# Design review: an antibody Fv against a phage head-tail joining protein

The target is a head-tail joining protein from an unclassified member of the Caudoviricetes, the tailed phages.

Target sequence: MAQEEFYLPGNLTGIATSGQFNGPEEDSEASVIYEHERCVAAWLEYTLENEGVSTTRRIQILPQPRNALSHSILPAGAKYRLIANVGNRGFFRGRIIY

Starting Fv: VH: EVQLVESGGGLVQPGGSLRLSCAASGFTFSEYIMSWVRQAPGKGLEWVSVIYVSGDTYYADSVKGRFTISRHNSKNTLYLQMNSLRAEDTAVYYCARSYLGMDVWGQGTTVTVSS VL: DIVMTQSPSFLSASVGDRVTITCRASQGISKYLAWYQQKPGKAPKLLIYAASFLESGVPSRFSGSGSGTEFTLTISSLQPEDFATYYCQQDGDDYTWTFGQGTKLEIK

Predicted complex (target, then binder):
Amino acid sequence: MAQEEFYLPGNLTGIATSGQFNGPEEDSEASVIYEHERCVAAWLEYTLENEGVSTTRRIQILPQPRNALSHSILPAGAKYRLIANVGNRGFFRGRIIY
Amino acid sequence: EVQLVESGGGLVQPGGSLRLSCAASGFTFSEYIMSWVRQAPGKGLEWVSVIYVSGDTYYADSVKGRFTISRHNSKNTLYLQMNSLRAEDTAVYYCARSYLGMDVWGQGTTVTVSS
Amino acid sequence: DIVMTQSPSFLSASVGDRVTITCRASQGISKYLAWYQQKPGKAPKLLIYAASFLESGVPSRFSGSGSGTEFTLTISSLQPEDFATYYCQQDGDDYTWTFGQGTKLEIK
């Protein structure tokens, strides 16, 4: 079972992004297990290349109380990153397991 | 390499005070939720207190008003100030890091409250 | 406060047995439940987080399931080193975290 860890600290602009990572080699069901403080919204963003055309989509990860679980389908062959709207002195942290 | 080491336990009379320390190493201390958990002799685990990354703190009812959790991020140290100690506070006190559960624990420090 | 009730409080089993420990929450806690193992004289060790995910380095014979108010820890084939006390713990309430009473597992 593959996993990706992430940590998105808060900042003055409120928006934080992770580095890019490769997702699964086949379309896969994934769990995003996270904790946060002061995070109001989060997304898993992915980019697909098809015949030289790049398309970008976002899977919404709704913030919940401090500990939460979100369930998503990850398309194969994409580059992924996390984006979160995290207040100053907040954070969004966790694991993606697929 | 990730370690938590508690200190400051000892023998104290009822009504006395102690301050426990927990030295953290091997991780970025300021980025983690930290807690204290205690265990009375022959008994189960009891959560005592938590301090969030934001600085917000919460306490079990059994210690509220008597115990204060705090942290000093630049010293990588968590504290528990214990006042108005009672015999029922006798326990091993553990500090723990929280990351999707309490994933790192110290070895504990013993507090004995006895006349 | 959310009260966590474990059953059984005491369990005796043989090596190779399948063992199940149950934990009930007094209120719904979604999947915000962890399981810990504690051997005598040692600090607790995290086994399972978010009801069903194994912490790194935990043997695959351990598994967790449940959501809401009822949760189970299962050991599929008991080993001699699994003699310990097991605790569930909720952190679905930001204001208090609570442990179950513990389940002492003895190996015959």

The site lies mostly on strands, where Ile33, Tyr34 and Phe91 mix with acidic Glu35 and Glu37 and basic Arg93 and Arg95. It also takes in a loop, Gln64 to Arg66, leading into Asn67.

H: and L: mark the binder's heavy and light chains, each numbered sequentially, and target residues have no prefix. All structures and outcomes here are computed predictions, and real binding may differ. Each candidate is compared with the working design, the best so far.

## H:leucine 100 to glutamate, L:tyrosine 49 to methionine

H:Leu100, in CDR-H3, lies against Ile33, Tyr34, Glu35 and Arg95. The framework residue L:Tyr49 touches Ile33 and hydrogen-bonds to Arg95.

Computed binding goes down sharply, and the starting design stays. No reliable pose emerges, but a charge on a partly nonpolar patch and the loss of a ring are both plausible costs.

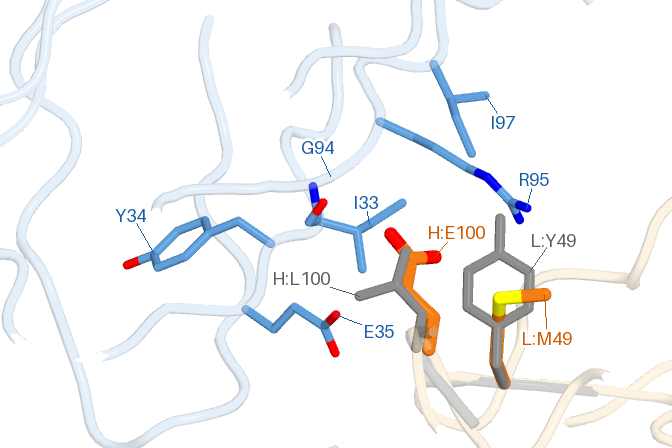
H:leucine 100 to glutamate and L:tyrosine 49 to methionine, overlaid on the earlier pose, with old side chains gray, new ones orange and target residues, including Ile33 and Arg95, blue. These views use one predicted model apiece and draw its polar contacts as dashes; only those that persist from model to model count as bonds in the text.

## L:aspartate 91 to threonine

In CDR-L3, L:Asp91 hydrogen-bonds to Asn67.

Predicted affinity is higher, and threonine enters the working design. It keeps that bond and adds a backbone bond to Asn67, while H:Tyr99 gains contact with Glu5. A neutral hydroxyl may suit the uncharged amide of Asn67 because it sheds water more easily than a carboxylate.

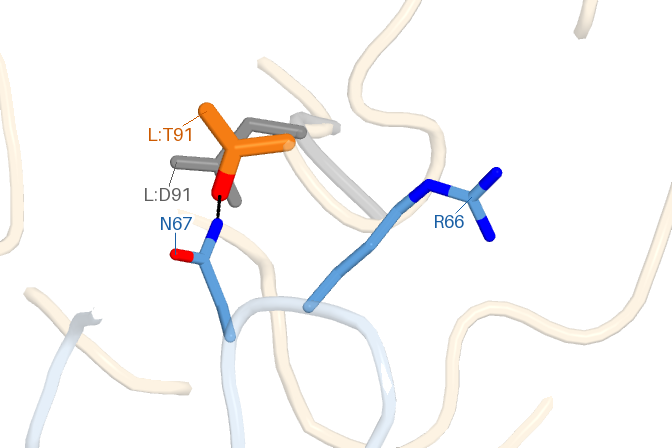
L:aspartate 91 to threonine, beside Arg66 and Asn67.

## H:tyrosine 32 to glutamine, H:isoleucine 33 to methionine, H:tyrosine 52 to histidine

In CDR-H1, H:Tyr32 rests on Arg93 and H:Ile33 on Phe91. H:Tyr52, in CDR-H2, meets Glu37.

The candidate is far inferior by the score and is dropped. Its placement on the target is uncertain, and the loss cannot be assigned to any one change.

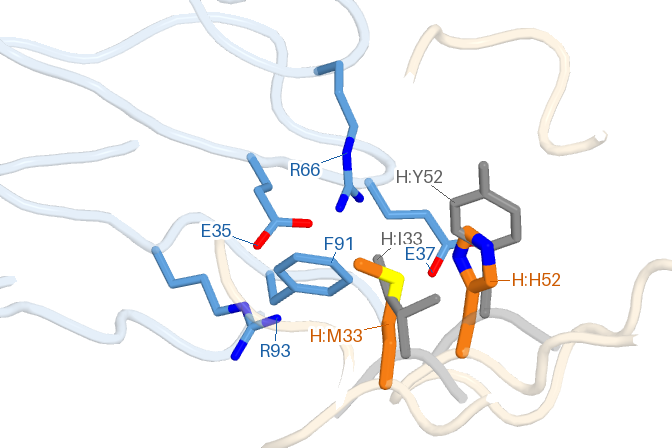
H:isoleucine 33 to methionine and H:tyrosine 52 to histidine, with Glu37, Arg66 and Phe91.

## H:tyrosine 99 to leucine, L:tyrosine 49 to valine

H:Tyr99, in CDR-H3, lies along Arg93 to Arg95 and hydrogen-bonds to Glu5 and the Gly94 backbone. L:Tyr49 contacts Ile33 and Arg95.

The modelled interaction gets much weaker, so both tyrosines stay. There is no dependable structure to inspect, though aliphatic side chains probably cannot replace the rings' reach and the hydroxyls' bonding.

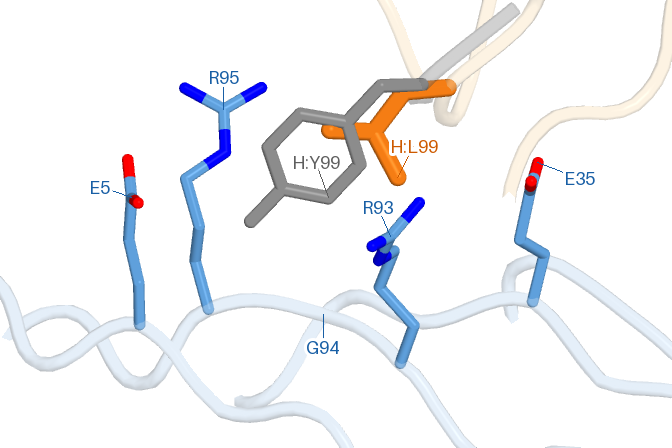
H:tyrosine 99 to leucine, with Glu5, Arg93, Gly94 and Arg95.

## H:leucine 100 to isoleucine, L:tyrosine 32 to phenylalanine

H:Leu100 spans from the Ile33 strand to Arg95. L:Tyr32, in CDR-L1, touches Asn67 and Ala68 and hydrogen-bonds to their backbone.

Predicted affinity is lower, and neither change is kept. Isoleucine misses Arg95, phenylalanine retains only packing against Asn67, and H:Tyr99 loses its bond to Glu5. Isoleucine's earlier branching, the missing hydroxyl or both may be responsible.

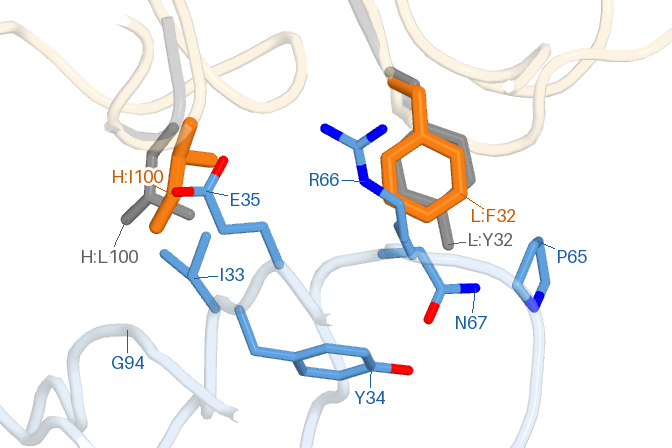
H:leucine 100 to isoleucine and L:tyrosine 32 to phenylalanine, with Ile33, Glu35 and Asn67.

## L:tyrosine 32 to leucine, L:phenylalanine 53 to tyrosine

L:Tyr32 bonds to the Asn67 and Ala68 backbone, while L:Phe53, in CDR-L2, covers Ser31, Ile33 and Ile97.

Computed binding is about the same, and the working design stands. Leucine gives up those bonds but still touches Asn67. L:Tyr53 hydrogen-bonds to Ser31 and H:Leu100 reaches Gly94, so gains and losses may cancel.

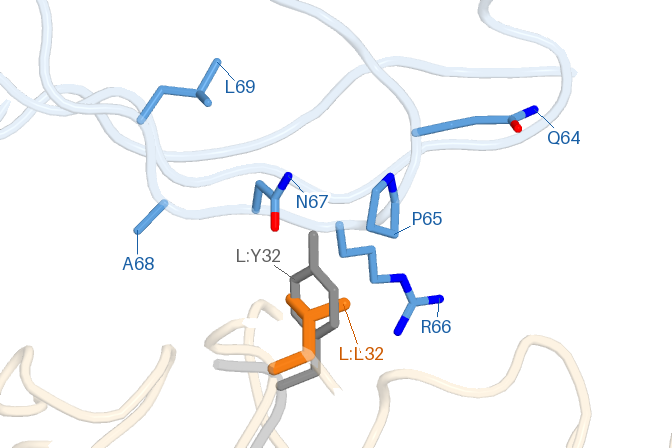
L:tyrosine 32 to leucine, along Gln64 to Leu69.

## H:leucine 100 to phenylalanine, L:alanine 50 to valine

Besides its packing, H:Leu100 makes a backbone hydrogen bond to Glu35. L:Ala50, in CDR-L2, only grazes Ile33.

The pair is predicted to destabilize the complex and is set aside. Phenylalanine gains Gly94 but loses Glu35, and valine reaches Leu69. L:Tyr49 loses its packing, and H:Glu31 its salt bridge to Arg93, suggesting that the added bulk shifts the wider interface.

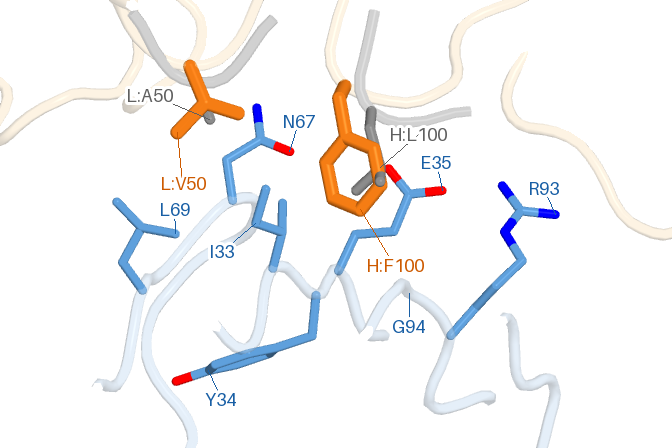
H:leucine 100 to phenylalanine and L:alanine 50 to valine, with Ile33, Glu35 and Leu69.

## H:glutamate 31 to isoleucine, H:tyrosine 52 to asparagine, L:tyrosine 49 to lysine

H:Glu31, in CDR-H1, touches Tyr7 and pairs with Arg93. H:Tyr52 meets Glu37, and L:Tyr49 sits against Ile33 and Arg95.

Predicted affinity is far lower, and the candidate is discarded. Without a trustworthy pose the cause is conjecture, but the changes remove a salt bridge partner and could put a positive charge beside Arg95.

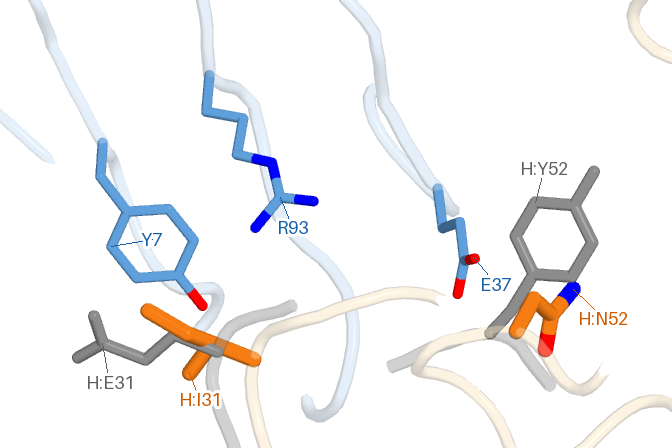
H:glutamate 31 to isoleucine and H:tyrosine 52 to asparagine, with Tyr7, Glu37 and Arg93.

## L:tyrosine 32 to threonine, L:glycine 92 to tyrosine

L:Tyr32 engages Asn67 and Ala68, whereas L:Gly92, in CDR-L3, has no consistent contact.

The modelled interaction gets stronger, and both changes carry forward. Threonine touches Asn67, and the new tyrosine lies on Pro65. H:Tyr52 also bonds to Arg66, and L:Phe53 reaches Leu69. Aromatic rings pack well against proline, and the smaller threonine may make room, although neither change is tested alone.

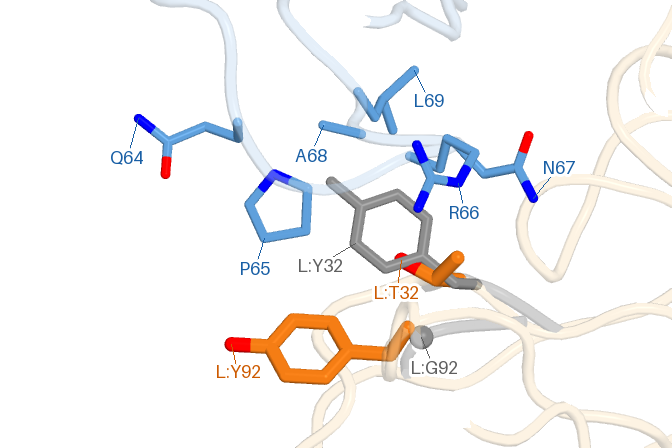
L:tyrosine 32 to threonine and L:glycine 92 to tyrosine, with Pro65, Arg66 and Asn67.

## H:serine 98 to lysine, L:serine 30 to lysine

H:Ser98, in CDR-H3, scarcely reaches Glu35. L:Ser30, in CDR-L1, has no lasting partner on the target.

Computed binding goes up, and both lysines join the working design. H:Lys98 forms a salt bridge with Glu35 and a hydrogen bond to Asn67. L:Lys30 merely brushes Gln64 and Pro65, and H:Tyr52 loses its Arg66 bond. The contacts point to H:Lys98 without establishing its separate effect.

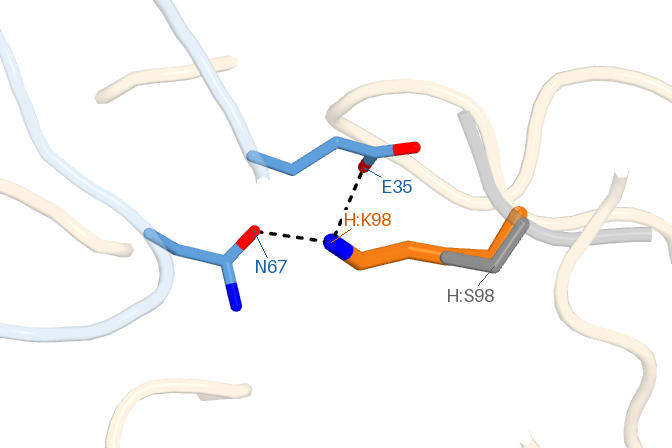
H:serine 98 to lysine, with Glu35 and Asn67.

## H:glutamate 31 to arginine, L:aspartate 94 to glutamate

Both acids form salt bridges: H:Glu31 with Arg93, and L:Asp94, in CDR-L3, with Arg66.

The candidate is roughly level by the score and is not adopted. Arginine loses the bridge but keeps the Tyr7 contact and a backbone bond to Arg93, while L:Glu94 still pairs with Arg66. The Arg93 bridge may therefore contribute little.

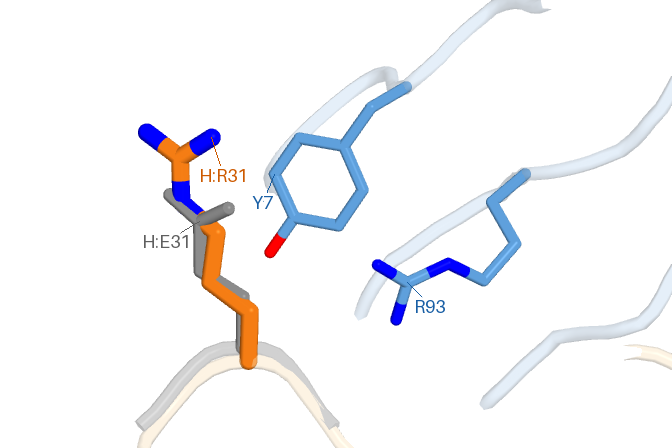
H:glutamate 31 to arginine, beside Tyr7 and Arg93.

## H:tyrosine 32 to phenylalanine, H:serine 54 to alanine, H:lysine 98 to histidine

H:Tyr32 rests on Arg93, and H:Lys98 engages Glu35 and Asn67. H:Ser54, in CDR-H2, makes a side-chain hydrogen bond to Glu37 and backbone bonds to Glu37 and Arg89.

Together the changes are predicted to stabilize the complex, and all are kept. Phenylalanine stays on Arg93. Alanine retains the backbone bonds and nestles against Arg38 and Arg89, histidine hydrogen-bonds to Glu35, and L:Ala50 settles onto Ile33. Closer packing may outweigh the lost salt bridge and hydrogen bonds.

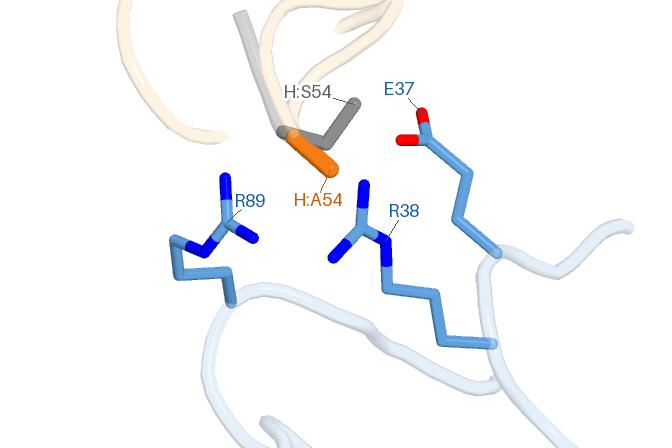
H:serine 54 to alanine, with Glu37, Arg38 and Arg89.

## H:leucine 100 to asparagine, L:tyrosine 92 to arginine

H:Leu100 now covers Ile33 to Glu35, Gly94 and Arg95. L:Tyr92 lies on Pro65.

Computed binding goes down steeply, leaving the working design in place. Asparagine keeps only Ile33 and the backbone bond to Glu35, and arginine just skims Pro65 and Arg66. H:Ala54, H:Tyr99 and L:Thr32 also lose contacts. Polar side chains seem poor substitutes for this nonpolar packing.

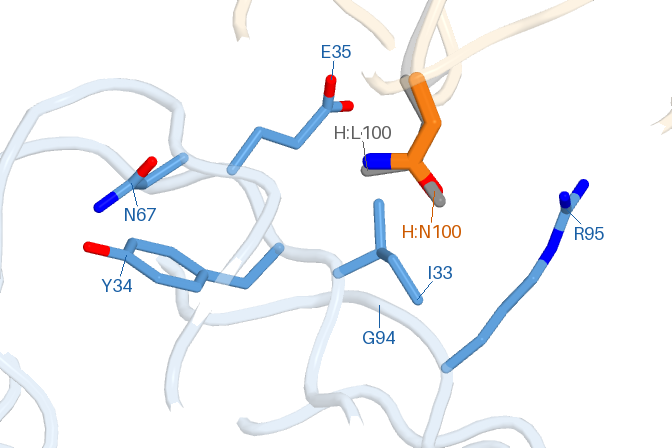
H:leucine 100 to asparagine, with Ile33, Glu35 and Arg95.

## H:tyrosine 52 to tryptophan, L:threonine 32 to histidine

H:Tyr52 contacts Glu37 and Arg66. L:Thr32 touches Asn67 and by now bonds to its backbone.

The modelled interaction gets weaker, and the pair is rejected. Both replacements keep those contacts, and histidine adds Ala68. However, L:Tyr92 leaves Pro65, H:Ala54 trades Arg38 for Glu37, and H:Asp56 approaches the like charge of Glu37. The larger residues may displace their neighbours.

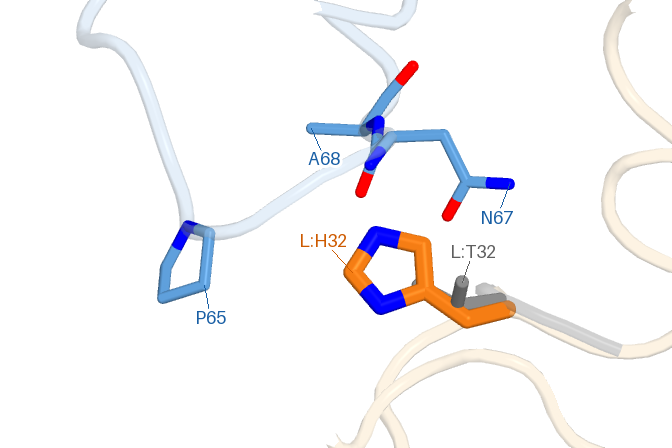
L:threonine 32 to histidine, with Pro65, Asn67 and Ala68.

## H:isoleucine 33 to valine, H:leucine 100 to proline

H:Ile33 leans on Phe91, and H:Leu100 links the Ile33 and Arg95 strands while bonding to Glu35.

Predicted affinity is much lower, and neither change survives. Valine hardly reaches Phe91. Proline, which has no backbone NH, loses the Glu35 bond along with Gly94 and Arg95. H:Tyr99 also loses its Gly94 bond, perhaps because CDR-H3 is distorted.

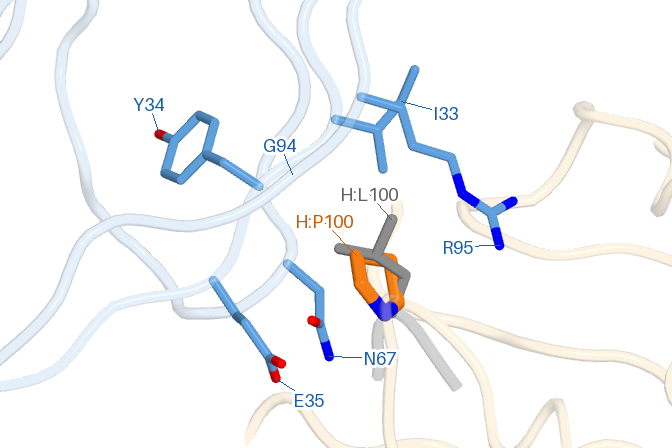
H:leucine 100 to proline, with Glu35, Gly94 and Arg95.

## The final design

The best design is the one formed by H:tyrosine 32 to phenylalanine, H:serine 54 to alanine and H:lysine 98 to histidine, which inherits L:Lys30, L:Thr32, L:Thr91 and L:Tyr92. It is far superior to the start by the score, and its interface is predicted with confidence.

Final Fv: VH: EVQLVESGGGLVQPGGSLRLSCAASGFTFSEFIMSWVRQAPGKGLEWVSVIYVAGDTYYADSVKGRFTISRHNSKNTLYLQMNSLRAEDTAVYYCARHYLGMDVWGQGTTVTVSS VL: DIVMTQSPSFLSASVGDRVTITCRASQGIKKTLAWYQQKPGKAPKLLIYAASFLESGVPSRFSGSGSGTEFTLTISSLQPEDFATYYCQQTYDDYTWTFGQGTKLEIK

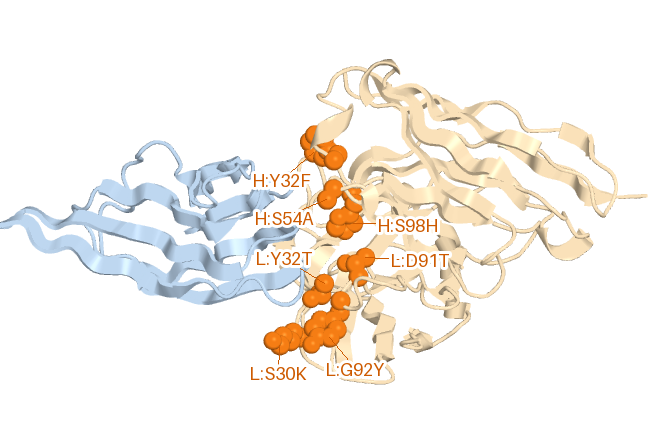
The final complex, with the target pale blue, the binder pale orange and side chains that differ from the start as orange spheres.

## What this target wants from a binder

The predictions favor a core of H:Leu100, H:Tyr99 and L:Tyr49 across Ile33 to Glu35 and Arg93 to Arg95, flanked by H:Ile33 on Phe91 and H:Tyr52 on Glu37. Every candidate altering these residues has lower predicted affinity, though none alters one alone.

Around that core, they favor small neutral side chains at Asn67, where L:Thr91 is the only isolated gain. Combined changes support an aromatic ring on Pro65 (L:Tyr92), a hydrogen-bond donor that reaches Glu35 (H:Lys98 or H:His98) and a small residue beside Arg38 and Arg89 (H:Ala54). H:Glu31, L:Phe53 and L:Asp94 appear more tolerant of change.

The predictions disfavor polar, bulkier or differently shaped replacements for H:Leu100, the loss of the core aromatic rings, and added bulk that disturbs neighbouring contacts.